# A nanobody against a carboxypeptidase regulatory-like domain

The surface covered by this nanobody (VHH) lay on a carboxypeptidase regulatory-like domain-containing protein from Planctomycetia. It consisted of several strands and their neighbouring loops, where aliphatic and aromatic side chains mixed with polar and basic ones. All structures and effects described here were computed, and none was confirmed by experiment.

Target sequence: MVCGCGPKAPYDLAPVSGVVTLDGEPLAGGVVSFQPRADGDVAPGPGSTGRCDKSGQFTLQTIKGEPGAVVGAHHVRIYSHSSDQPVASDDDRAGAPRERVPARYNYQSDLTADVPAAGIEQLQYDLKTEASGDES

Starting nanobody: EVQLVESGGGLVQAGGSLRLSCVASGIDLEFAVMAWYRQPPGNERDWVATIFFEEIVYADSVKGRFTVSRDNAKNTLYLQMNSLEPEDTATYYCWDQFNKIWGQGTLVTVSS

Predicted complex (target, then binder):
Amino acid sequence: MVCGCGPKAPYDLAPVSGVVTLDGEPLAGGVVSFQPRADGDVAPGPGSTGRCDKSGQFTLQTIKGEPGAVVGAHHVRIYSHSSDQPVASDDDRAGAPRERVPARYNYQSDLTADVPAAGIEQLQYDLKTEASGDES
Amino acid sequence: EVQLVESGGGLVQAGGSLRLSCVASGIDLEFAVMAWYRQPPGNERDWVATIFFEEIVYADSVKGRFTVSRDNAKNTLYLQMNSLEPEDTATYYCWDQFNKIWGQGTLVTVSS
């Protein structure tokens, strides 16, 4: 049986890994998302995600479960929340902020990455909770 | 402990609609990479769709007919199935990609 790796996919994949810190501390349990950008009329392939381990290290796989990320330019988003945290289903109105990474790195992110055919190892994302007034 | 429970399966005539639910406990679906798979009788489990935040990817065979959504307040994943065909007959499973957990499945039968 051929595995789910896309032998018929219209895109090339390459390995991507790296590390994330927030204010100098590993972003343990965080999630890194790479979303390929369209290239003219060519539809982009699937996005890729990776969960950061205790050292803040991550390795990407596509949302179809294929190792790596689409070769080319990506829009990057990074979140501190992890899916392995329980949800209090009867207390959905608690209102406590669960996302520690500022919106400029996720919901309003302008982070980018260019994934070459050979892949990328040891990407470094050093995130800060405090924005400098001149960094926005 | 992570647990995924599907429901909403049943018998429906071709051309009809059905909405499946997957209720999760022990995980936060808002930050999960969740998928729907289906297993037709006597066949392998086939990928249907995956959702992560606002990114949703569908198998070609269901594009335009199936819609995935999520209700974070209820920690529930949905699959809205429209324009059902007999070929859509299968047991449908939800899948948590990061934790590698399957639900127990819910049977959908589409009669001609």
């Amino acid at each position: 049986m051929v595995c789910g790796c896309g032998p018929k996919a219209p895109y090339d994949l390459a390995p991507v890994s790296g590390v994330v810190t927030l204010d100098g501390e590993p972003l343990a349990g965080g999630v890194v998302s790479f979303q390929p950008r369209a290239d003219g009329d060519v539809a982009p392939g699937p996005g890729s995600t990776g969960r950061c381990d205790k050292s803040g290290q991550f390795t990407l796989q596509t949302i179809k479960g294929e190792p790596g990320a689409v070769v080319g330019a990506h829009h990057v988003r990074i979140y501190s929340h992890s899916s392995d945290q329980p949800v209090a289903s009867d207390d959905d109105r608690a209102g406590a902020p669960r996302e520690r990474v500022p919106a400029r790195y996720n919901y309003q992110s302008d982070l980018t990455a260019d994934v070459p055919a050979a892949g990328i190892e040891q990407l470094q994302y050093d995130l800060k909770t405090e924005a400098s007034g001149d960094e926005s | 402990e992570v647990q995924l429970v599907e429901s909403g399966g049943g018998l429906v005539q071709a051309g009809g609609s059905l909405r499946l639910s997957c209720v999760a406990s022990g995980i936060d679906l808002e930050f999960a990479v969740m998928a729907w798979y289906r297993q037709p009788p006597g066949n392998e489990r086939d990928w249907v769709a995956t959702i992560f935040f606002e990114e949703i990817v569908y198998a070609d065979s269901v594009k335009g007919r199936f819609t995935v959504s999520r209700d974070n307040a209820k920690n529930t994943l949905y699959l809205q199935m429209n324009s059902l065909e007999p070929e859509d007959t299968a047991t449908y499973y939800c899948w948590d990609q990061f934790n590698k957990i399957w639900g127990q499945g819910t049977l959908v039968t589409v009669s001609s």

Residues were numbered sequentially along each chain, without an antibody numbering scheme. Each variant was built on and compared with the template, the best design up to that point, and its edits were kept only where stated. All edits were in the binder.

## Aromatic and acidic residues of CDR1 and CDR2

Introducing E30Q/F31H/Q97H into the binder sharply lowered its predicted affinity for the target. In the starting design, E30 formed a salt bridge with target R98, F31 lay against target H81 and S82, and Q97 in CDR3 hydrogen-bonded to the backbone of target T62. The variant could not be placed reliably, so its contacts were unknown. Removing a charge and making a ring smaller and more polar could both have contributed.

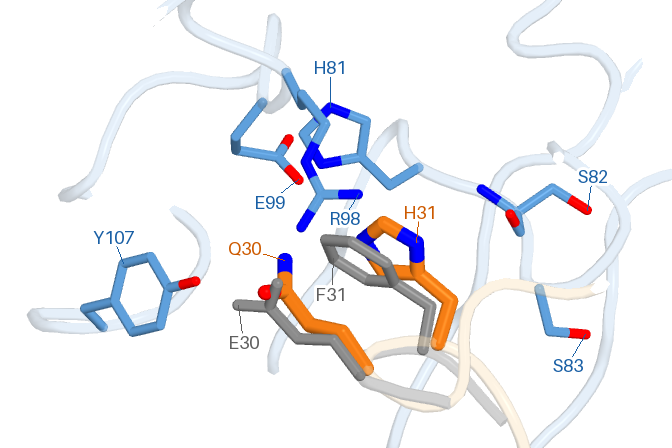
F31H and E30Q near target H81, S82 and R98, with the variant laid onto the earlier pose, old side chains in gray, new ones in orange and target residues in blue. The close-ups each come from a single predicted structure, whose polar contacts are dashed; the discussion ignores those that don't recur across predictions.

Next to the template, the F31Y/F52Y/E55L variant was predicted to bind much worse. In CDR2, F52 had rested on target V31, S33 and T49, while E55 had hydrogen-bonded to the backbone of target G47 and leaned on target I63. No dependable binding mode emerged. Leucine cannot make that hydrogen bond, and the added hydroxyls at 31 and 52 may have lacked room or partners.

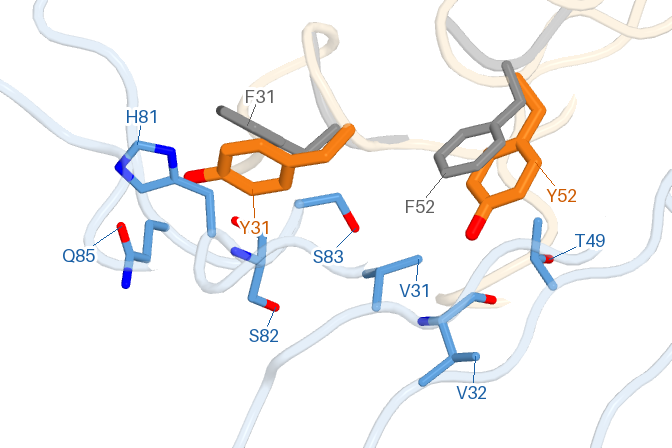
F52Y and F31Y beside target V31, T49 and H81, with the variant laid onto the earlier pose.

E30D/F52Y/E55W rendered the binder far less potent at binding the target in the prediction. Its position was again uncertain. Aspartate kept the charge that had paired with target R98 but shortened its reach, and tryptophan put a bulky ring where E55 had met the target backbone. F52Y was common to this variant and the previous one, which made it suspect without isolating it.

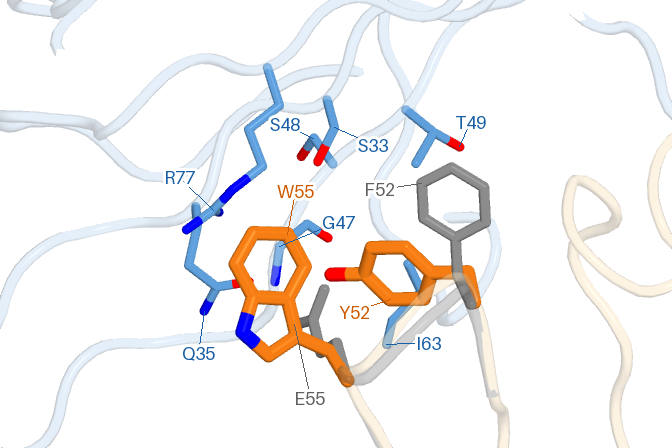
F52Y and E55W near target S33, G47, T49 and I63, with the variant laid onto the earlier pose.

## The target loop around I63

L29I/I56T/V57A left the nanobody a stronger predicted binder, and this variant became the template. Position 29 in CDR1 made no consistent contact with either side chain. In CDR2, T56 grazed target I63 where I56 had made no lasting contact, and A57 lay against I63 as valine had. These small differences did not explain the gain.

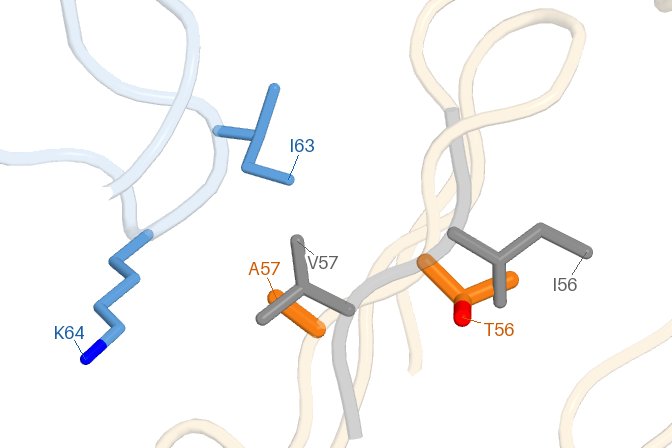
V57A and I56T beside target I63 and K64.

Introducing I27Q/A57V/Q97R raised the predicted affinity, and the edits were carried into a new template. I27 had held no stable contact in the preceding template, whereas Q27 hydrogen-bonded to target H81. The restored V57 touched target K64 as well as I63. R97 kept the hydrogen bond to the backbone of target T62 and also bonded to that of I63, plausibly because its long side chain and guanidinium group suit exposed carbonyls.

Elsewhere in the binder, F52 gained contact with target I63, V33 drew away from target T49, and T50 lost its hydrogen bond to the I63 backbone. The improvement could not be assigned to any one edit.

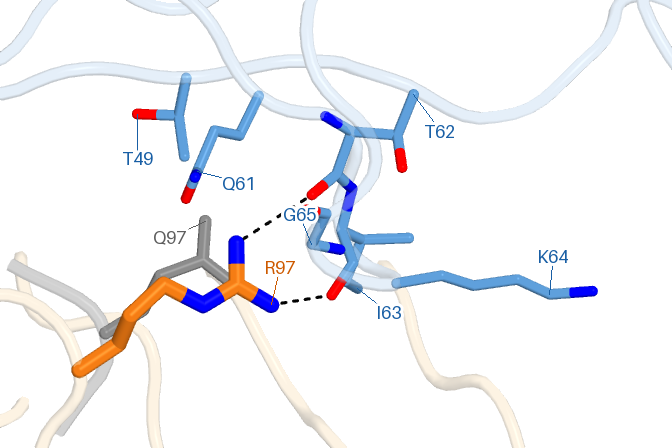
Q97R against the target loop from Q61 to G65, with T49 nearby.

Compared with this template, the Q27I/M34L/R97Q variant was expected to bind far worse. I27 lost the hydrogen bond to target H81, and Q97 bonded to the backbone of target T62 but no longer to I63. Position 34 stayed out of the interface. Binder V57 lost target K64, while D28 gained a salt bridge with target R98 and V33 settled against target T49 and I63. The new contacts apparently did not make up for the lost ones.

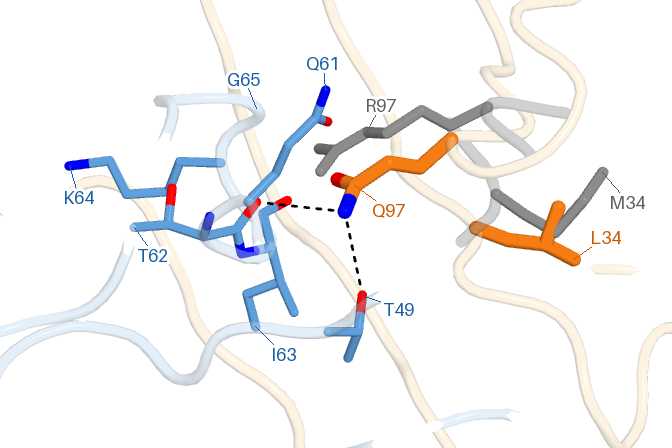
R97Q and M34L, shown with target T62, I63 and K64.

## The strand face and CDR3

T50I/F52Y/F98V rendered the binder much less potent in the modelled interaction. In the template, T50 lay against target I63, and F98 in CDR3 covered target V31, G50 and R51 while its backbone hydrogen-bonded to R51. The variant had no well-defined placement. Valine would cover much less of the strands than a phenyl ring, although the larger residues at 50 and 52 could also have been responsible.

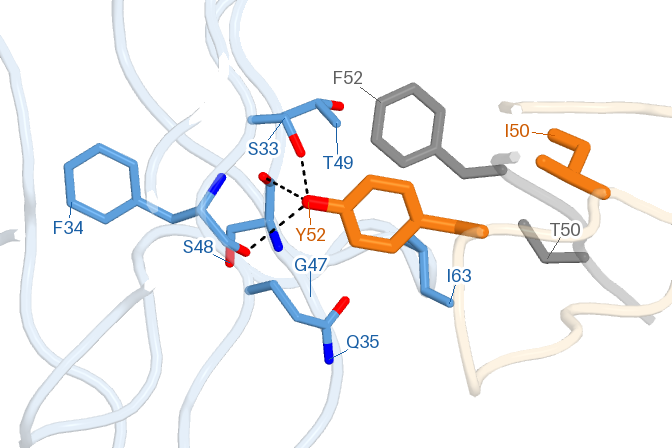
F52Y and T50I near target S33, T49 and I63.

T50S/I51V/F98M left the nanobody a far weaker predicted binder. S50 stayed against target I63 and added a hydrogen bond to its backbone, while V51 lost the faint contact that I51 had made there. M98 still touched target R51, but the contacts with V31 and G50 and the backbone hydrogen bond were gone. Binder F52 also lost target I63, and V33 gained target T49 and I63. A flexible methionine seemed a poor substitute for a flat ring on these strands, though the edit was not tested alone.

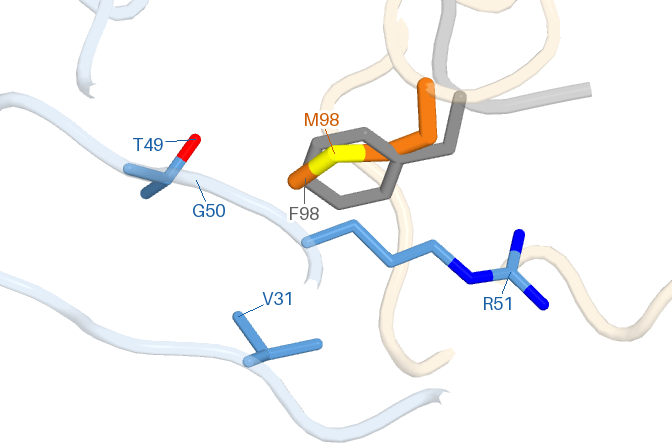
F98M over target V31, T49, G50 and R51.

Introducing F31Q/T50M/N99Y greatly reduced the computed affinity. In this template, F31 sat against target Y79 and H81, and N99 in CDR3 hydrogen-bonded to target R51. The variant's binding mode was unresolved. Glutamine removed an aromatic partner for the target's rings, and methionine and tyrosine may have crowded sites previously held by small polar residues.

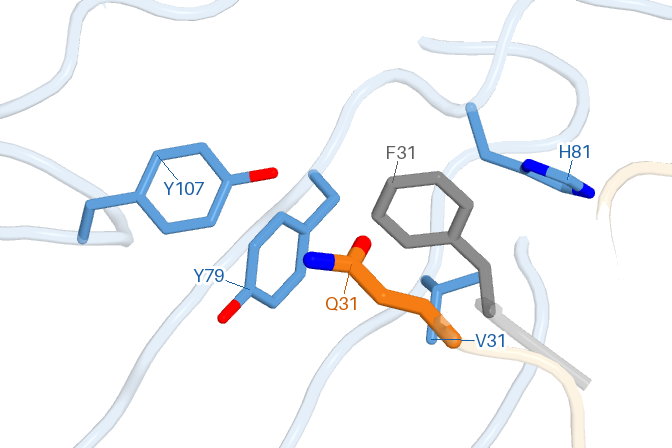
F31Q near target V31, Y79, H81 and Y107, with the variant laid onto the earlier pose.

Next to the template, the Q27I/R97Q/N99L variant was modelled as binding much worse. I27 only brushed target S83 instead of bonding to H81, and Q97 skimmed the target loop around T62 and I63 without its backbone hydrogen bonds. L99 lay against target S83, having given up the bond that asparagine made to target R51. Each edit thus traded hydrogen bonding for less specific contact, a likely reason for the decline.

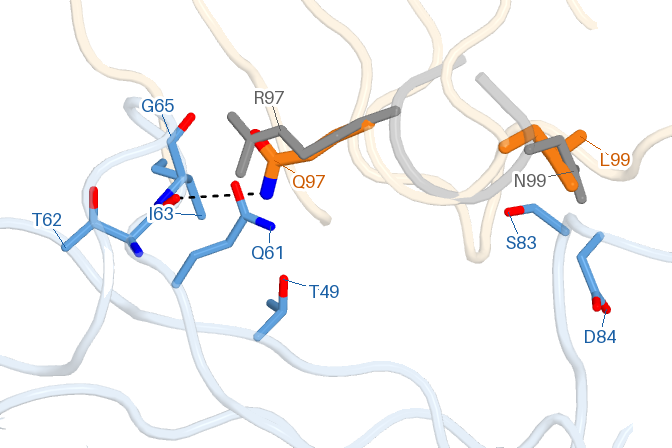
R97Q and N99L, shown with target T62, I63 and S83.

F52Q/F53D/N99E rendered the binder far less potent by prediction. Q52 hydrogen-bonded to target T49 and the G47 backbone and still touched I63, but lost target V31 and S33. F53 in CDR2 had rested on target Y79, whereas D53 merely approached target R77. E99 turned the hydrogen bond with target R51 into a salt bridge. The added polar contacts apparently could not replace the surface buried by the phenyl rings.

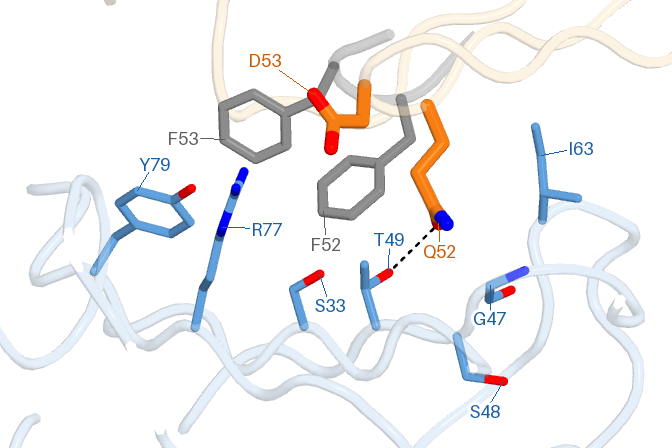
F52Q and F53D near target G47, T49, R77 and Y79.

V33K/T56L/F98L left the nanobody a much weaker binder in the computation. V33 and T56 had only marginal contact with target T49 and I63, respectively, and the variant could not be positioned with confidence. Leucine at 98 kept the hydrophobicity but not the flat ring, while lysine at 33 may have forced a long, charged side chain into the middle of the interface.

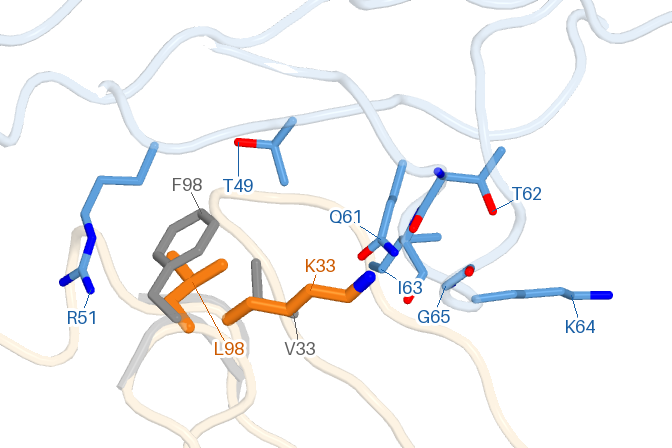
F98L and V33K near target T49, R51 and I63, with the variant laid onto the earlier pose.

Introducing F31H/R97H/N99E lowered the expected affinity by a wide margin. No reliable complex was obtained, so it was unclear whether E99 again paired with target R51. Histidine at 31 offered a more polar ring to target Y79 and H81, and at 97 it probably lacked arginine's reach to the backbone of target T62 and I63.

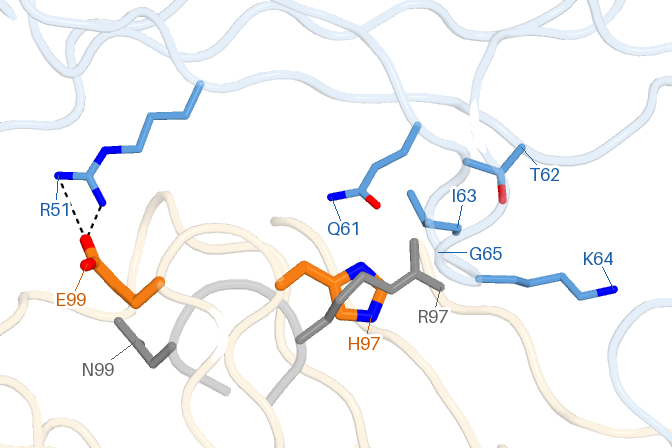
R97H and N99E, shown with target R51, T62 and I63.

## CDR2 and the edges of the site

Relative to the template, the I51M/F52I/E55M variant was predicted to bind far worse. It adopted a different pose, in which M51 had no lasting contact and I52 met target Y79 instead of V31, S33, T49 and I63. M55 lay on target V31, whereas E55 had hydrogen-bonded to target Q35 and the G47 backbone. The ring at 52 and the carboxylate at 55 may together have held CDR2 in place.

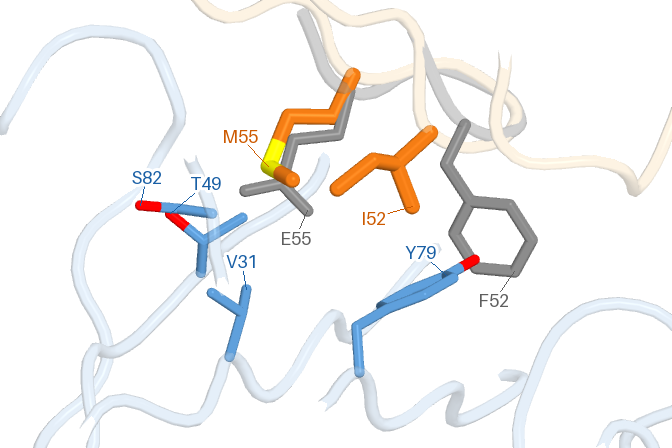
F52I and E55M near target V31, T49 and Y79, with the old binder laid onto the new pose.

Q27I/T56I/R97Q rendered the binder much less potent in the prediction. The pose shifted, I27 lost the bond to target H81, and I56 withdrew from target I63. Q97 bonded to the target T62 backbone but only rested against I63. Binder F52 lost target I63 and V57 lost target K64, despite new packing of V33 on target T49 and of E55 on target Q35. This variant was the starting sequence plus L29I, so that edit alone did not account for the template's advantage.

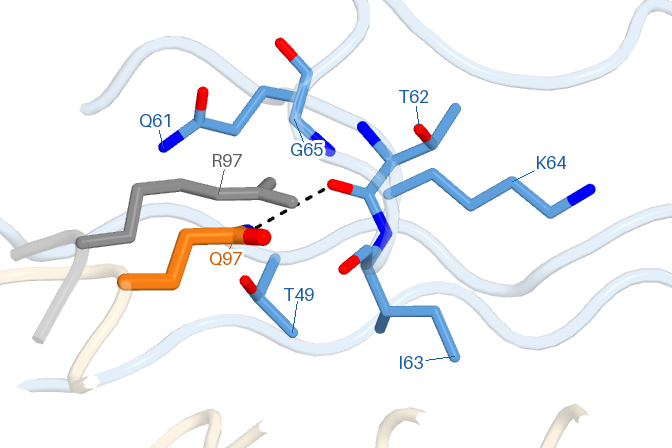
R97Q beside target T62, I63 and K64.

D28Q/F52L/F98Q left the nanobody a far weaker predicted binder. D28 had only grazed target H81, whereas F52 and F98 had covered the strands around target V31. The variant found no trustworthy placement, most plausibly because both rings were removed at once.

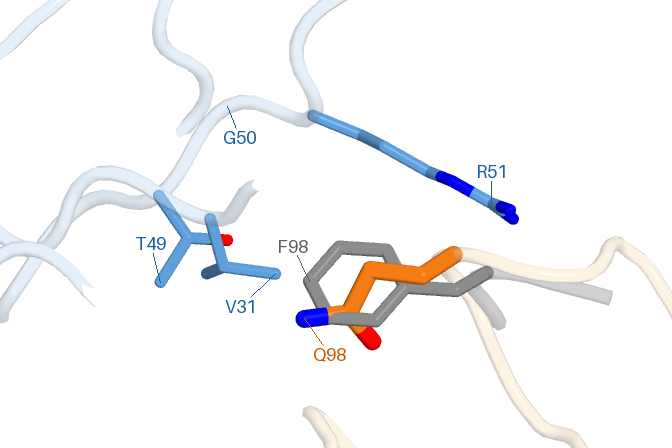
F98Q near target V31, T49, G50 and R51.

Introducing Q27I/E55D/T56I cut the predicted affinity steeply. I27 and I56 made no stable contacts, and D55 stayed near target Q35, G47 and I63 without the hydrogen bonds of the longer glutamate. As the pose shifted, binder V33 gained target T49, but F52 lost target I63, F98 lost target G50, and N99 lost its bond to target R51. Retaining R97 was therefore not enough to preserve the interface.

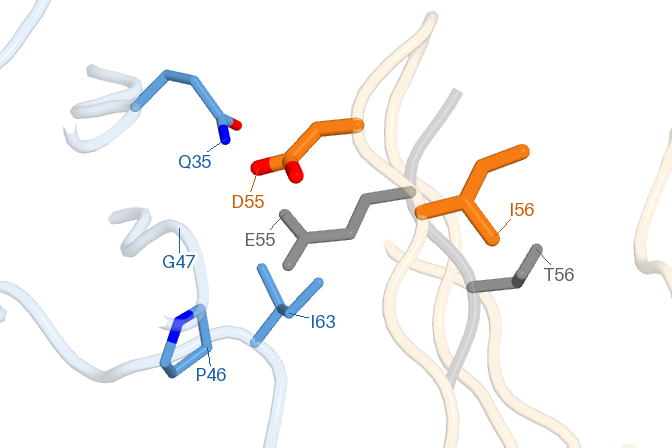
E55D and T56I near target Q35, P46, G47 and I63.

## The resulting design and the target's preferences

The best design was the template formed by I27Q/A57V/Q97R, which differed from the start by I27Q/L29I/I56T/Q97R. It was predicted to bind far better than the starting nanobody, with a confidently modelled interface.

Final sequence: EVQLVESGGGLVQAGGSLRLSCVASGQDIEFAVMAWYRQPPGNERDWVATIFFEETVYADSVKGRFTVSRDNAKNTLYLQMNSLEPEDTATYYCWDRFNKIWGQGTLVTVSS

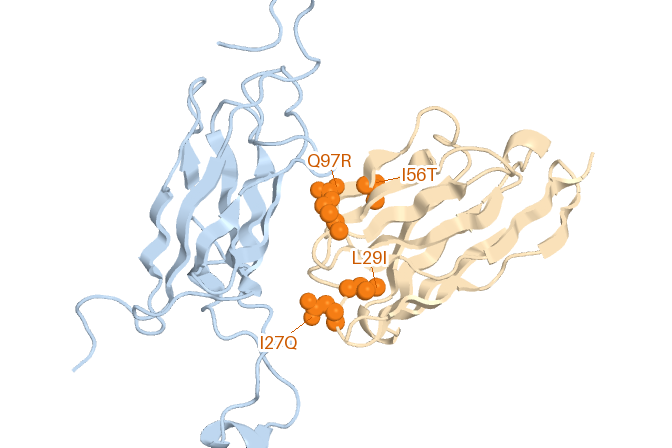
The final complex, with the target in pale blue, the binder in pale orange and the side chains that differ from the start as orange spheres.

Because edits always came in groups, the preferences at individual positions remained inferences. The predictions favored phenylalanine at binder positions 52 and 98, covering the target strands around V31, T49 and R51, and at 31 and 53, against target Y79 and, for F31, H81. Compact residues at binder positions 50 and 57, threonine and valine, enclosed target I63.

Around this core, the predictions favored polar side chains with the right reach: Q27 for target H81, E55 for target Q35 and the G47 backbone, R97 for the backbone of target T62 and I63, and N99 for target R51. They disfavored every variant that replaced one of these phenylalanines, even with tyrosine, as well as those that shortened E55 or R97 or made positions 27, 55 or 99 hydrophobic. New salt bridges and hydrogen bonds did not rescue variants that had given up the aromatic cover or these polar anchors.